The target is a WYL domain-containing protein from Niallia.

Target sequence: MDGDYLEWADLVLRISSRASYRIYDEFEEKYISKEKDGYHIICTSHIKGEWLYSYLLSYGNYLEVIEPTDIRNEIKRRIQQMMNQY

Starting nanobody binder, numbered sequentially along the chain: QVQLQESGGGLVQAGGSLRLSCAASGRTSILKTMGWFRQAPGKEREFVAAILLGLDVTYDADSVKGRFAISRDNAKNTVYLQMNSLKPEDTAVYYCAASRSYVGVFDPGRYNYWGQGTQVTVSS

The two are predicted to dock like this:
């Protein structure tokens, strides 16, 4: 039905090794890069939407969306709106 | 609009080494991943190694871990596969492949461009 047209994104995530307790539980180990400079790189596909944005934000300041630019910007916008609450 | 050319294949004794090269030409600025796959007679095409060009991240298949290493030439659109401690079971046609995406590096279906393949034969 209309849900079959959900838009997919190819995500490049940079995640702090301080979140290692989650990373290895939530991603297949083969997709988790070796740690370099305190970070792991994870490349994965996911359907865009509120679940994805909430999930990415759940990492707090431990996760950066490198790509795609539209998701990176959406996360930035939501962080700014969160800041405005305080 | 991207072409890949492999070189460096051949016949080698078990325990020996080879270095494969893959030169990319054309609109290479769109490429994010380059990798190597291999196919032995009667078997499916198998992931060997990949490098994320802009992120300096590499992946190796378990079957070649510690023996093969993918690298790139910073000045050229060329990636290499250094193959050491070669075994007869490494005998296959080796294909260079490239993708416009960083995602799905293990899946041959995610690669947009392929070379013609180079034969590697490891004799006992």
């Amino acid at each position: 039905m209309d849900g079959d047209y959900l838009e997919w994104a190819d995500l490049v995530l940079r995640i702090s090794s301080r979140a290692s307790y989650r990373i290895y539980d939530e991603f297949e180990e083969k997709y988790i890069s070796k740690e370099k400079d305190g970070y792991h790189i994870i490349c994965t596909s996911h359907i865009k939407g509120e679940w994805l944005y909430s999930y990415l934000l759940s990492y707090g300041n431990y996760l950066e969306v490198i790509e795609p630019t539209d998701i990176r910007n959406e996360i930035k916008r939501r962080i700014q709106q969160m800041m405005n609450q305080y | 609009q991207v072409q890949l050319q492999e070189s460096g294949g051949g016949l080698v004794q078990a325990g020996g080494s080879l270095r494969l090269s893959c030169a990319a030409s054309g609109r290479t600025s769109i490429l994010k991943t380059m990798g190597w796959f291999r196919q032995a007679p009667g078997k499916e095409r198998e992931f060997v190694a990949a490098i994320l060009l802009g992120l300096d991240v590499t992946y190796d298949a378990d079957s070649v871990k510690g023996r093969f290493a993918i690298s790139r030439d910073n000045a050229k659109n060329t990636v290499y596969l250094q193959m050491n401690s070669l075994k007869p079971e490494d005998t296959a046609v080796y294909y260079c492949a490239a993708s416009r995406s960083y995602v799905g590096v293990f899946d041959p279906g995610r690669y947009n461009y392929w070379g013609q393949g180079t034969q590697v034969t490891v004799s006992s």

All structures and outcomes here are computed predictions, not measurements, and real binding may differ.

Q: Would Val103Thr and Arg110Lys, both in the binder's CDR3, likely compromise its hold on the target?

A: Unlikely; the predicted hold stays about the same. Val103 rests against target Asp10, Cys43, Thr44 and Ser45, whereas threonine, in a shifted pose, meets Asp10, Val12 and Glu67. Lysine preserves the positive charge and the salt bridge to target Asp10. Contacts gained in CDR2 may offset others lost in CDR3. The starting design remains the running best.

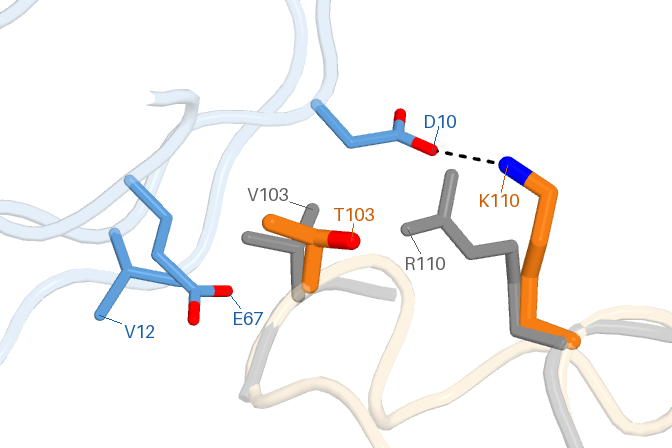
Val103Thr and Arg110Lys near target Asp10, Val12 and Glu67, with the old binder laid onto the new pose, old side chains gray, new ones orange and target residues blue. The close-ups each come from a single predicted structure, whose polar contacts are dashed; the text follows the consensus of the predictions, so the two can differ.

Q: Does the CDR3 mutant Ser101Thr retain, exceed, or fall short of the binding of the running best?

A: It is predicted to retain it. Serine and threonine both carry a hydroxyl and both hydrogen-bond to target Asp10, so the extra methyl seems to matter little. The change is not kept.

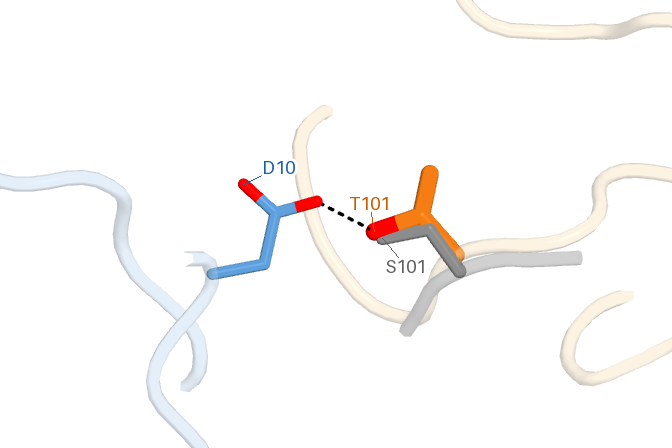
Ser101Thr beside target Asp10.

Q: Would Tyr59Trp in CDR2 with Arg110Leu in CDR3 make a stronger or a weaker candidate for binding?

A: Much weaker, the prediction suggests, with no reliable placement on the target. Tyr59 only grazes the target's helical Lys30 and Tyr31, while Arg110 forms a salt bridge with target Asp10. Leucine cannot supply that charge and tryptophan needs more room, so either change could be responsible.

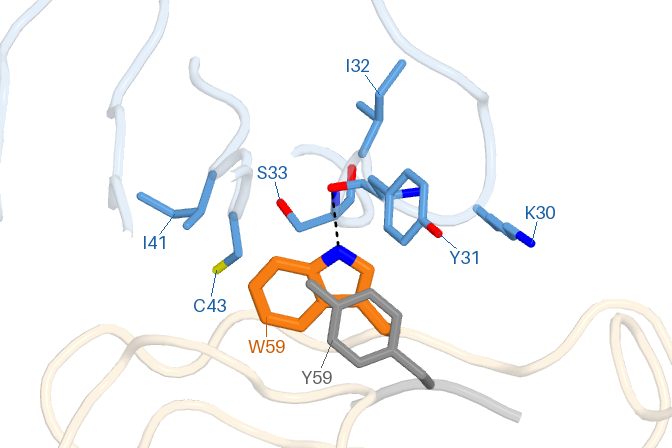
Tyr59Trp near target Lys30, Tyr31 and Ile41.

Q: Would Tyr102Asp in CDR3 likely compromise the binder's hold?

A: Yes, it is predicted to do so severely. The tyrosine lies against Val12, Cys43 and Glu67 on the target's strands, and the mutant has no dependable pose. Aspartate probably sacrifices that packing while bringing a negative charge close to target Glu67.

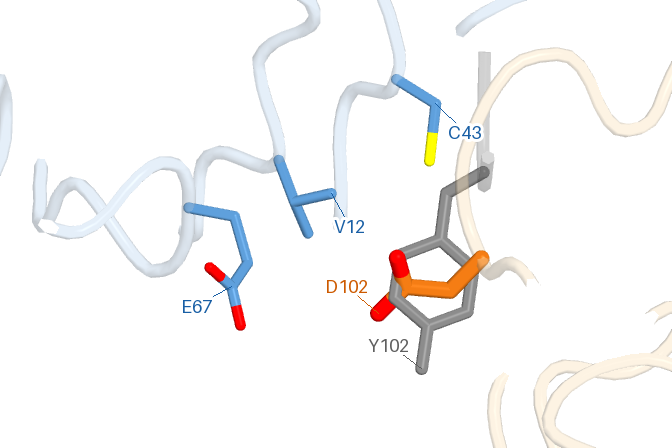
Tyr102Asp with target Val12, Cys43 and Glu67.

Q: With Asp56Gln in CDR2 and Tyr102Arg in CDR3, does binding match, exceed, or fall short of the running best?

A: Predicted binding roughly matches it. Glutamine gives up Asp56's salt bridge to target Lys36. Arginine loses the tyrosine's contact with target Cys43 but still lies against Val12 and adds a salt bridge to Glu67. One charge pair may compensate for the other; neither change is kept.

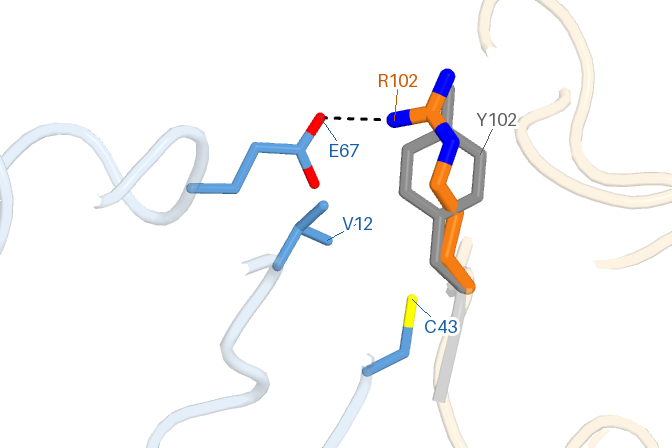
Tyr102Arg with target Val12, Cys43 and Glu67.

Q: Would the CDR3 mutant Val103Ser be a stronger or a weaker candidate?

A: Stronger, according to the prediction, and it becomes the running best. Where valine offers only packing, serine hydrogen-bonds to the backbone of target Asp10 and engages target Glu67 through both side chain and backbone. A small polar residue seems to suit this spot between two acidic residues.

The pose also shifts, bringing binder Leu55 onto target Ile41 and Ile66. Binder Ser101 trades its hydrogen bond with target Asp10 for one with Glu67, while binder Tyr102 leaves target Cys43 and binder Phe106 leaves target Lys30.

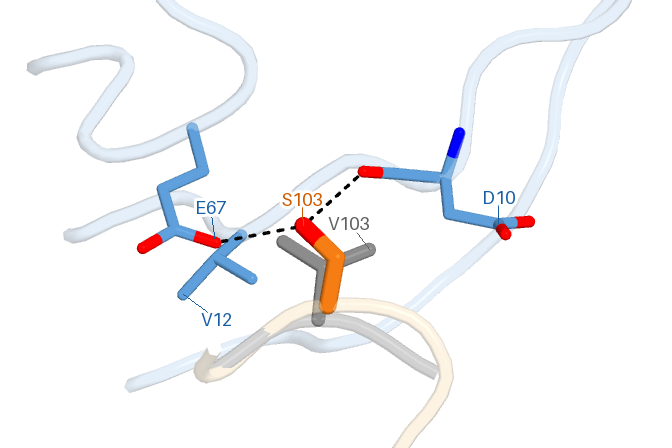
Val103Ser near target Asp10, Val12 and Glu67, with the old binder laid onto the new pose.

Q: Would Ser101His and Tyr102Met, neighbours in CDR3, likely compromise the hold?

A: Yes, the expected loss is large, and no trustworthy pose emerges. Ser101 hydrogen-bonds to target Glu67, and Tyr102 covers target Val12, Ile66 and Glu67. Histidine may fit poorly, or flexible methionine may be a poor substitute for the ring; the effects cannot be separated.

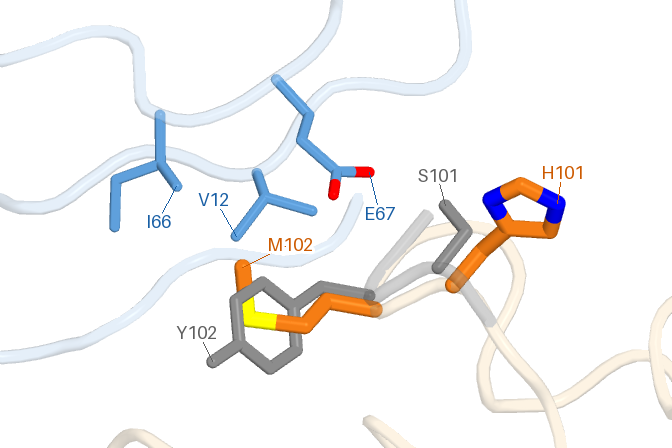
Ser101His and Tyr102Met with target Val12, Ile66 and Glu67.

Q: Does a mutant with Leu55Asn in CDR2 and Gly104Arg in CDR3 retain, exceed, or fall short of the running best's binding?

A: It is predicted to fall far short, with its placement uncertain. Leu55 sits on target Ile41 and Ile66, a hydrophobic patch that polar asparagine probably suits poorly. Gly104 only brushes target Asp10, and the arginine's share in the outcome is unclear.

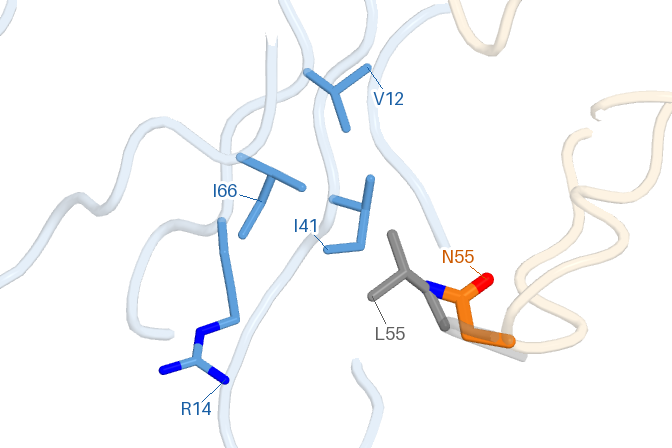
Leu55Asn with target Val12, Arg14, Ile41 and Ile66.

Q: Would Leu52Val in CDR2 with Ser103Arg in CDR3 give a stronger or a weaker candidate?

A: Far weaker as modelled, without a convincing pose. Leu52 scarcely reaches target Ile41 and Cys43, whereas Ser103 hydrogen-bonds to target Asp10 and Glu67. A long arginine may not fit there despite its complementary charge, though the valine could contribute too.

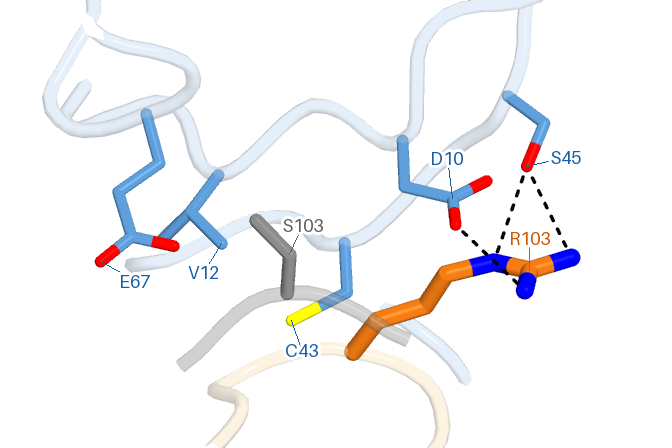
Ser103Arg near target Asp10, Val12 and Glu67.

Q: Would Phe106Asp in CDR3 likely loosen the binder's hold?

A: Yes, the computed hold is much looser. Phenylalanine lies against target Tyr31 and Cys43. Aspartate still touches Tyr31 and even hydrogen-bonds to it, but leaves Cys43. Binder Leu55 also loses target Ile66, and binder Ser103 loses part of its hydrogen bonding. The new polar contact apparently cannot repay those losses.

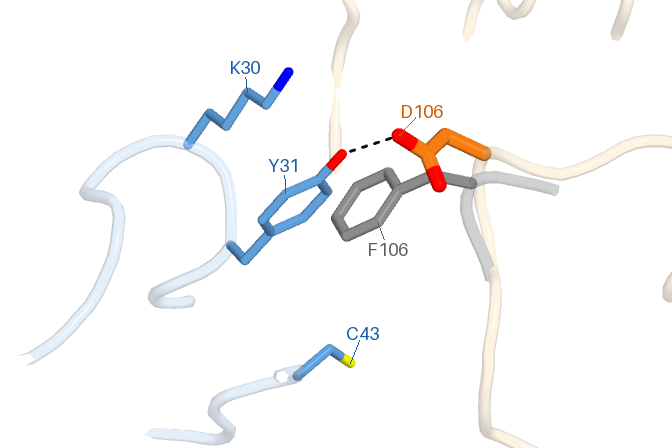
Phe106Asp with target Lys30, Tyr31 and Cys43.

Q: Do Asp56Asn and Tyr59Lys, both in CDR2, leave binding level with, above, or below the running best?

A: Far below it in the prediction, which finds no settled pose. Neutral asparagine cannot keep Asp56's salt bridge to Lys36 in a target loop. Tyr59 now rests on target Tyr31, Ser33 and Cys43 and hydrogen-bonds to the backbone of Ile41, a role lysine is unlikely to fill. Either loss could matter.

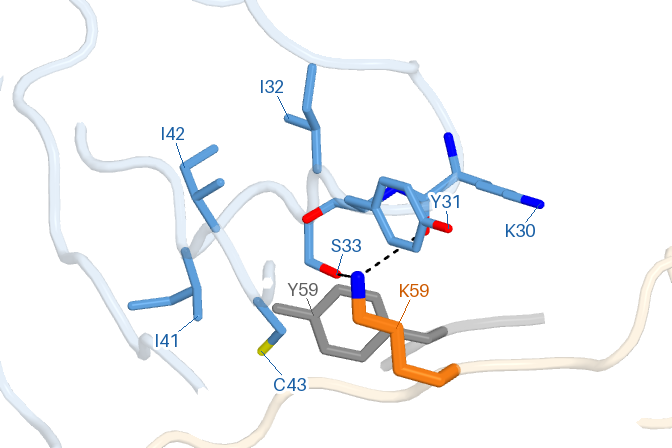
Tyr59Lys near target Tyr31, Ser33, Ile41 and Cys43.

Q: Would the CDR3 mutant Gly104His be a stronger or a weaker candidate?

A: Much weaker, it seems from the prediction. Glycine hardly meets target Asp10, while histidine hydrogen-bonds to target Asp10 and Ser45, and binder Thr58 and Asp60 gain bonds to target Lys34. However, binder Leu55, Tyr59 and Ser101 lose contacts with target Ile66, Cys43 and Glu67, respectively. The new contacts may displace more valuable ones.

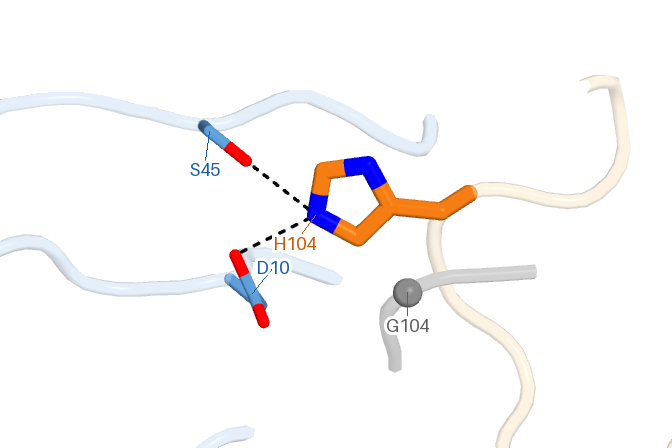
Gly104His with target Asp10 and Ser45.

Q: Would Gly104Arg with Phe106Leu, both in CDR3, likely compromise the hold?

A: Unlikely; the hold is expected to stay about the same, and neither change is kept. Arginine forms a salt bridge with target Asp10, which glycine only skims. Leucine keeps hydrophobic contact with target Tyr31 and exchanges Cys43 for Lys30. Gains around CDR2 may balance hydrogen bonds lost by binder Tyr102 and Ser103. Since Arg104 is tolerated here, Leu55Asn looks the likelier cause of the loss when those two are paired.

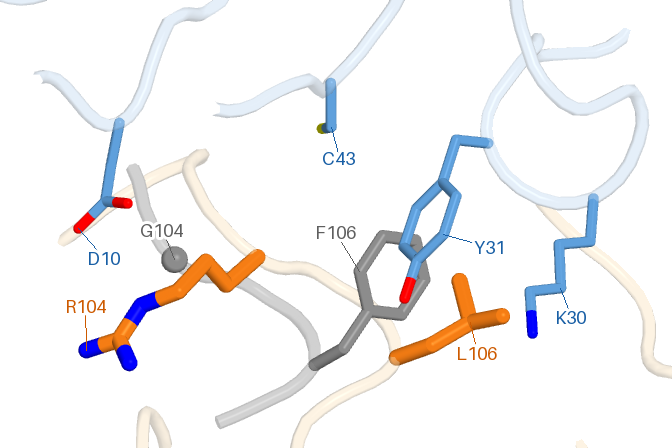
Gly104Arg and Phe106Leu with target Asp10, Lys30, Tyr31 and Cys43.

Q: Does the CDR3 mutant with Ser101Thr and Asp107Ile retain, exceed, or fall short of the running best's binding?

A: It is predicted to exceed it, and both changes join Val103Ser in the running best. The contacts do not explain the gain. Threonine loses serine's hydrogen bond to target Glu67, and isoleucine merely grazes target Asp10, replacing an aspartate with no steady contact. Removing a negative charge near Asp10 might help, but neither change is tested alone in this background.

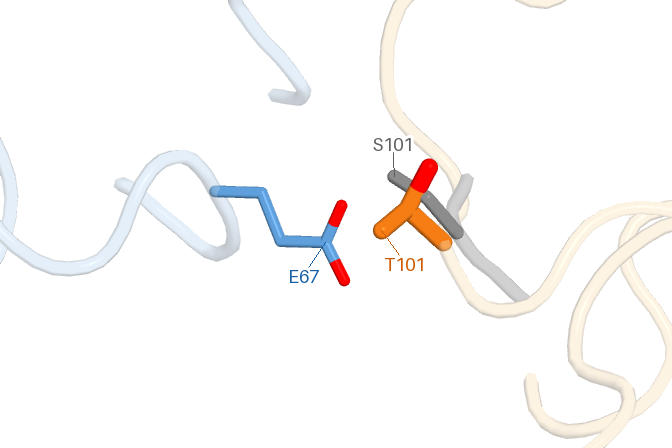
Ser101Thr beside target Glu67.

Q: Would Leu55His in CDR2 with Ser103Thr in CDR3 make a stronger or a weaker candidate?

A: A far weaker one is predicted, with no reliable pose. Histidine is more polar than the leucine lying on target Ile41 and Ile66. Threonine keeps a hydroxyl, but its methyl may hinder the hydrogen bonds serine makes to target Asp10 and Glu67; the earlier Thr103 also lacks them. Either change may be at fault.

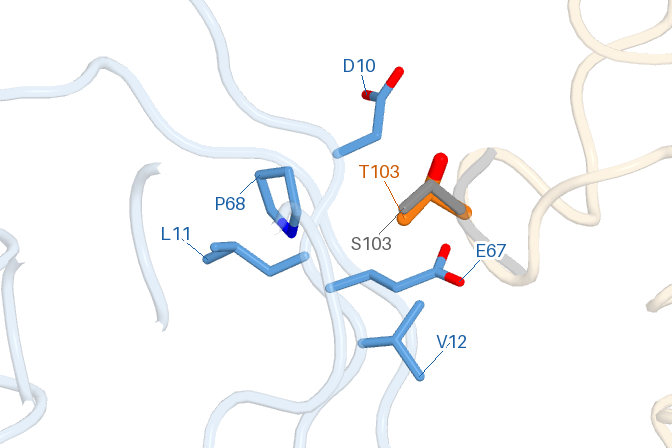
Ser103Thr near target Asp10, Val12 and Glu67, with the mutant laid onto the earlier design's pose.

Q: Would Tyr59Trp in CDR2 and Ser103Tyr in CDR3 likely compromise the hold?

A: Yes, the modelled hold suffers greatly. Tryptophan still lies against target Ser33 and Cys43, but hydrogen-bonds to the backbone of Tyr31 instead of Ile41. Tyr103 touches target Asp10 with none of serine's hydrogen bonds. Binder Leu55 and Val105 lose target Ile66 and Cys43, respectively, and new bonds to target Lys34 apparently do not compensate.

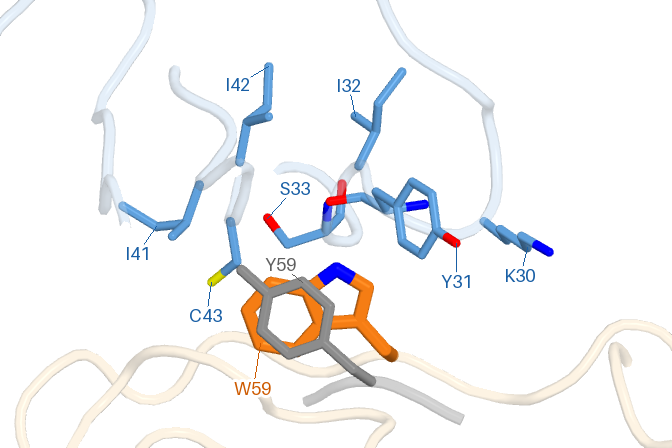
Tyr59Trp near target Tyr31, Ser33, Ile41 and Cys43.

Q: Does the CDR3 mutant Phe106Asn retain, exceed, or fall short of the running best's binding?

A: It is expected to fall far short, and cannot be placed with confidence. Asparagine removes the ring that lies on target Tyr31 and Cys43. With aspartate also poor and leucine tolerated alongside Gly104Arg, this position appears to need a hydrophobic side chain.

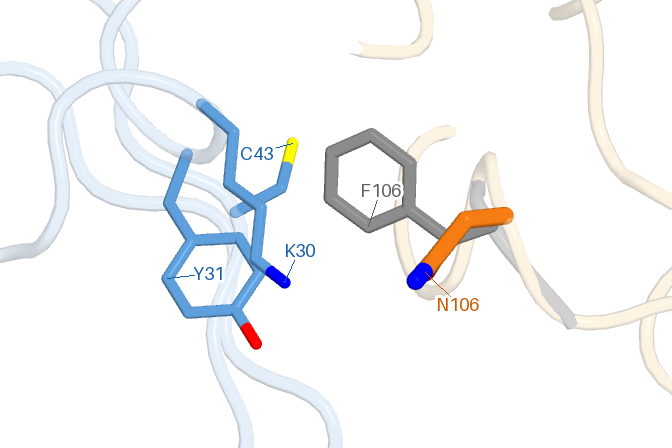
Phe106Asn near target Lys30, Tyr31 and Cys43, with the mutant laid onto the earlier design's pose.

Q: Would the CDR3 mutant Thr101Tyr be a stronger or a weaker candidate?

A: Much weaker, by prediction. Threonine only brushes target Glu67, whereas tyrosine leans on target Asp10 in a shifted pose. Binder Tyr102 and Ser103 gain hydrogen bonds to Asp10, but binder Lys32 loses its salt bridge to target Glu67, and binder Leu55 leaves target Ile41 and Ile66. The large ring probably pushes the binder out of position.

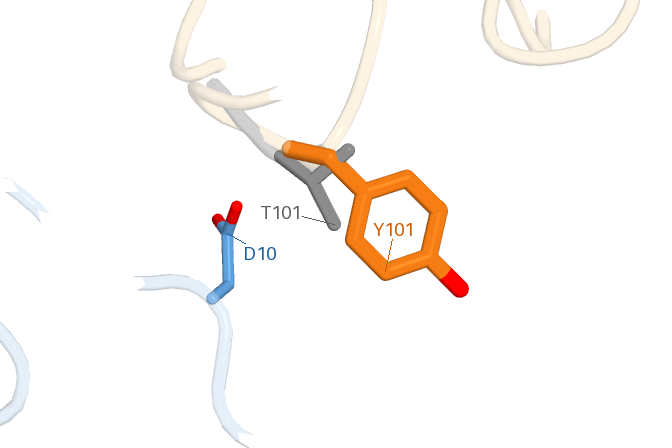
Thr101Tyr beside target Asp10, with the old binder laid onto the new pose.

Q: Would Tyr59Asp in CDR2 likely compromise the hold?

A: Yes, a severe loss is predicted, with no dependable pose. Short, charged aspartate probably can neither cover target Tyr31, Ser33 and Cys43 nor reach the backbone of target Ile41 as tyrosine does.

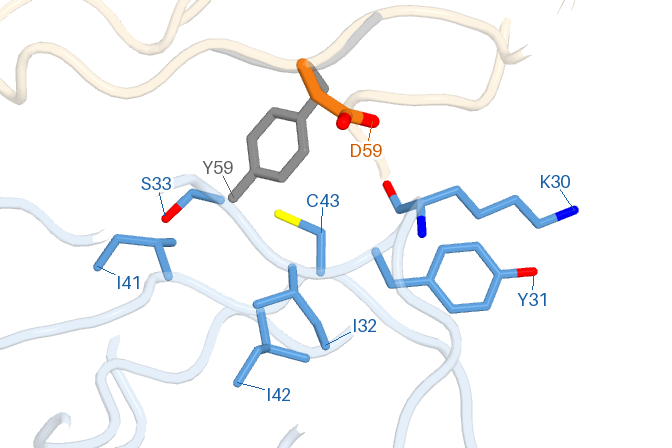
Tyr59Asp near target Tyr31, Ser33, Ile41 and Cys43, with the mutant laid onto the earlier design's pose.

The best design overall carries Ser101Thr, Val103Ser and Asp107Ile. It is predicted to be far better than the start, with a confidently modelled interface.

Final sequence: QVQLQESGGGLVQAGGSLRLSCAASGRTSILKTMGWFRQAPGKEREFVAAILLGLDVTYDADSVKGRFAISRDNAKNTVYLQMNSLKPEDTAVYYCAASRTYSGVFIPGRYNYWGQGTQVTVSS

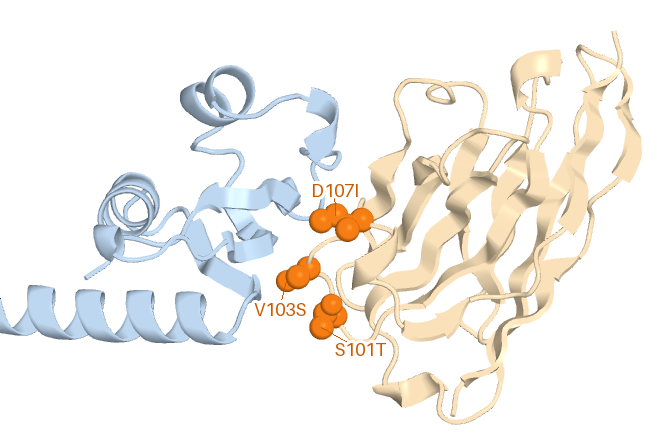
The whole final complex, with the target pale blue, the binder pale orange and side chains that differ from the start as orange spheres.

Against this target, the predictions favor a small hydrogen-bonding serine at binder position 103, linking target Asp10 and Glu67. Around it they favor hydrophobic or aromatic binder side chains: Leu55 on target Ile41 and Ile66, Tyr59 and Phe106 on target Tyr31 and Cys43, and Tyr102 on target Val12 and Ile66. The binder's Lys32, Asp56 and Arg110 supply opposite charges for target Glu67, Lys36 and Asp10, respectively. Thr101 and Ile107 in the binder are favored as a pair, for reasons that remain uncertain.

The predictions argue against short polar replacements for the binder's rings at 59, 102 and 106, bulky residues at 101 or 103, and histidine at 104. Added hydrogen bonds or salt bridges seem to offer little when they cost Leu55 its packing or Ser103 its hydrogen bonds.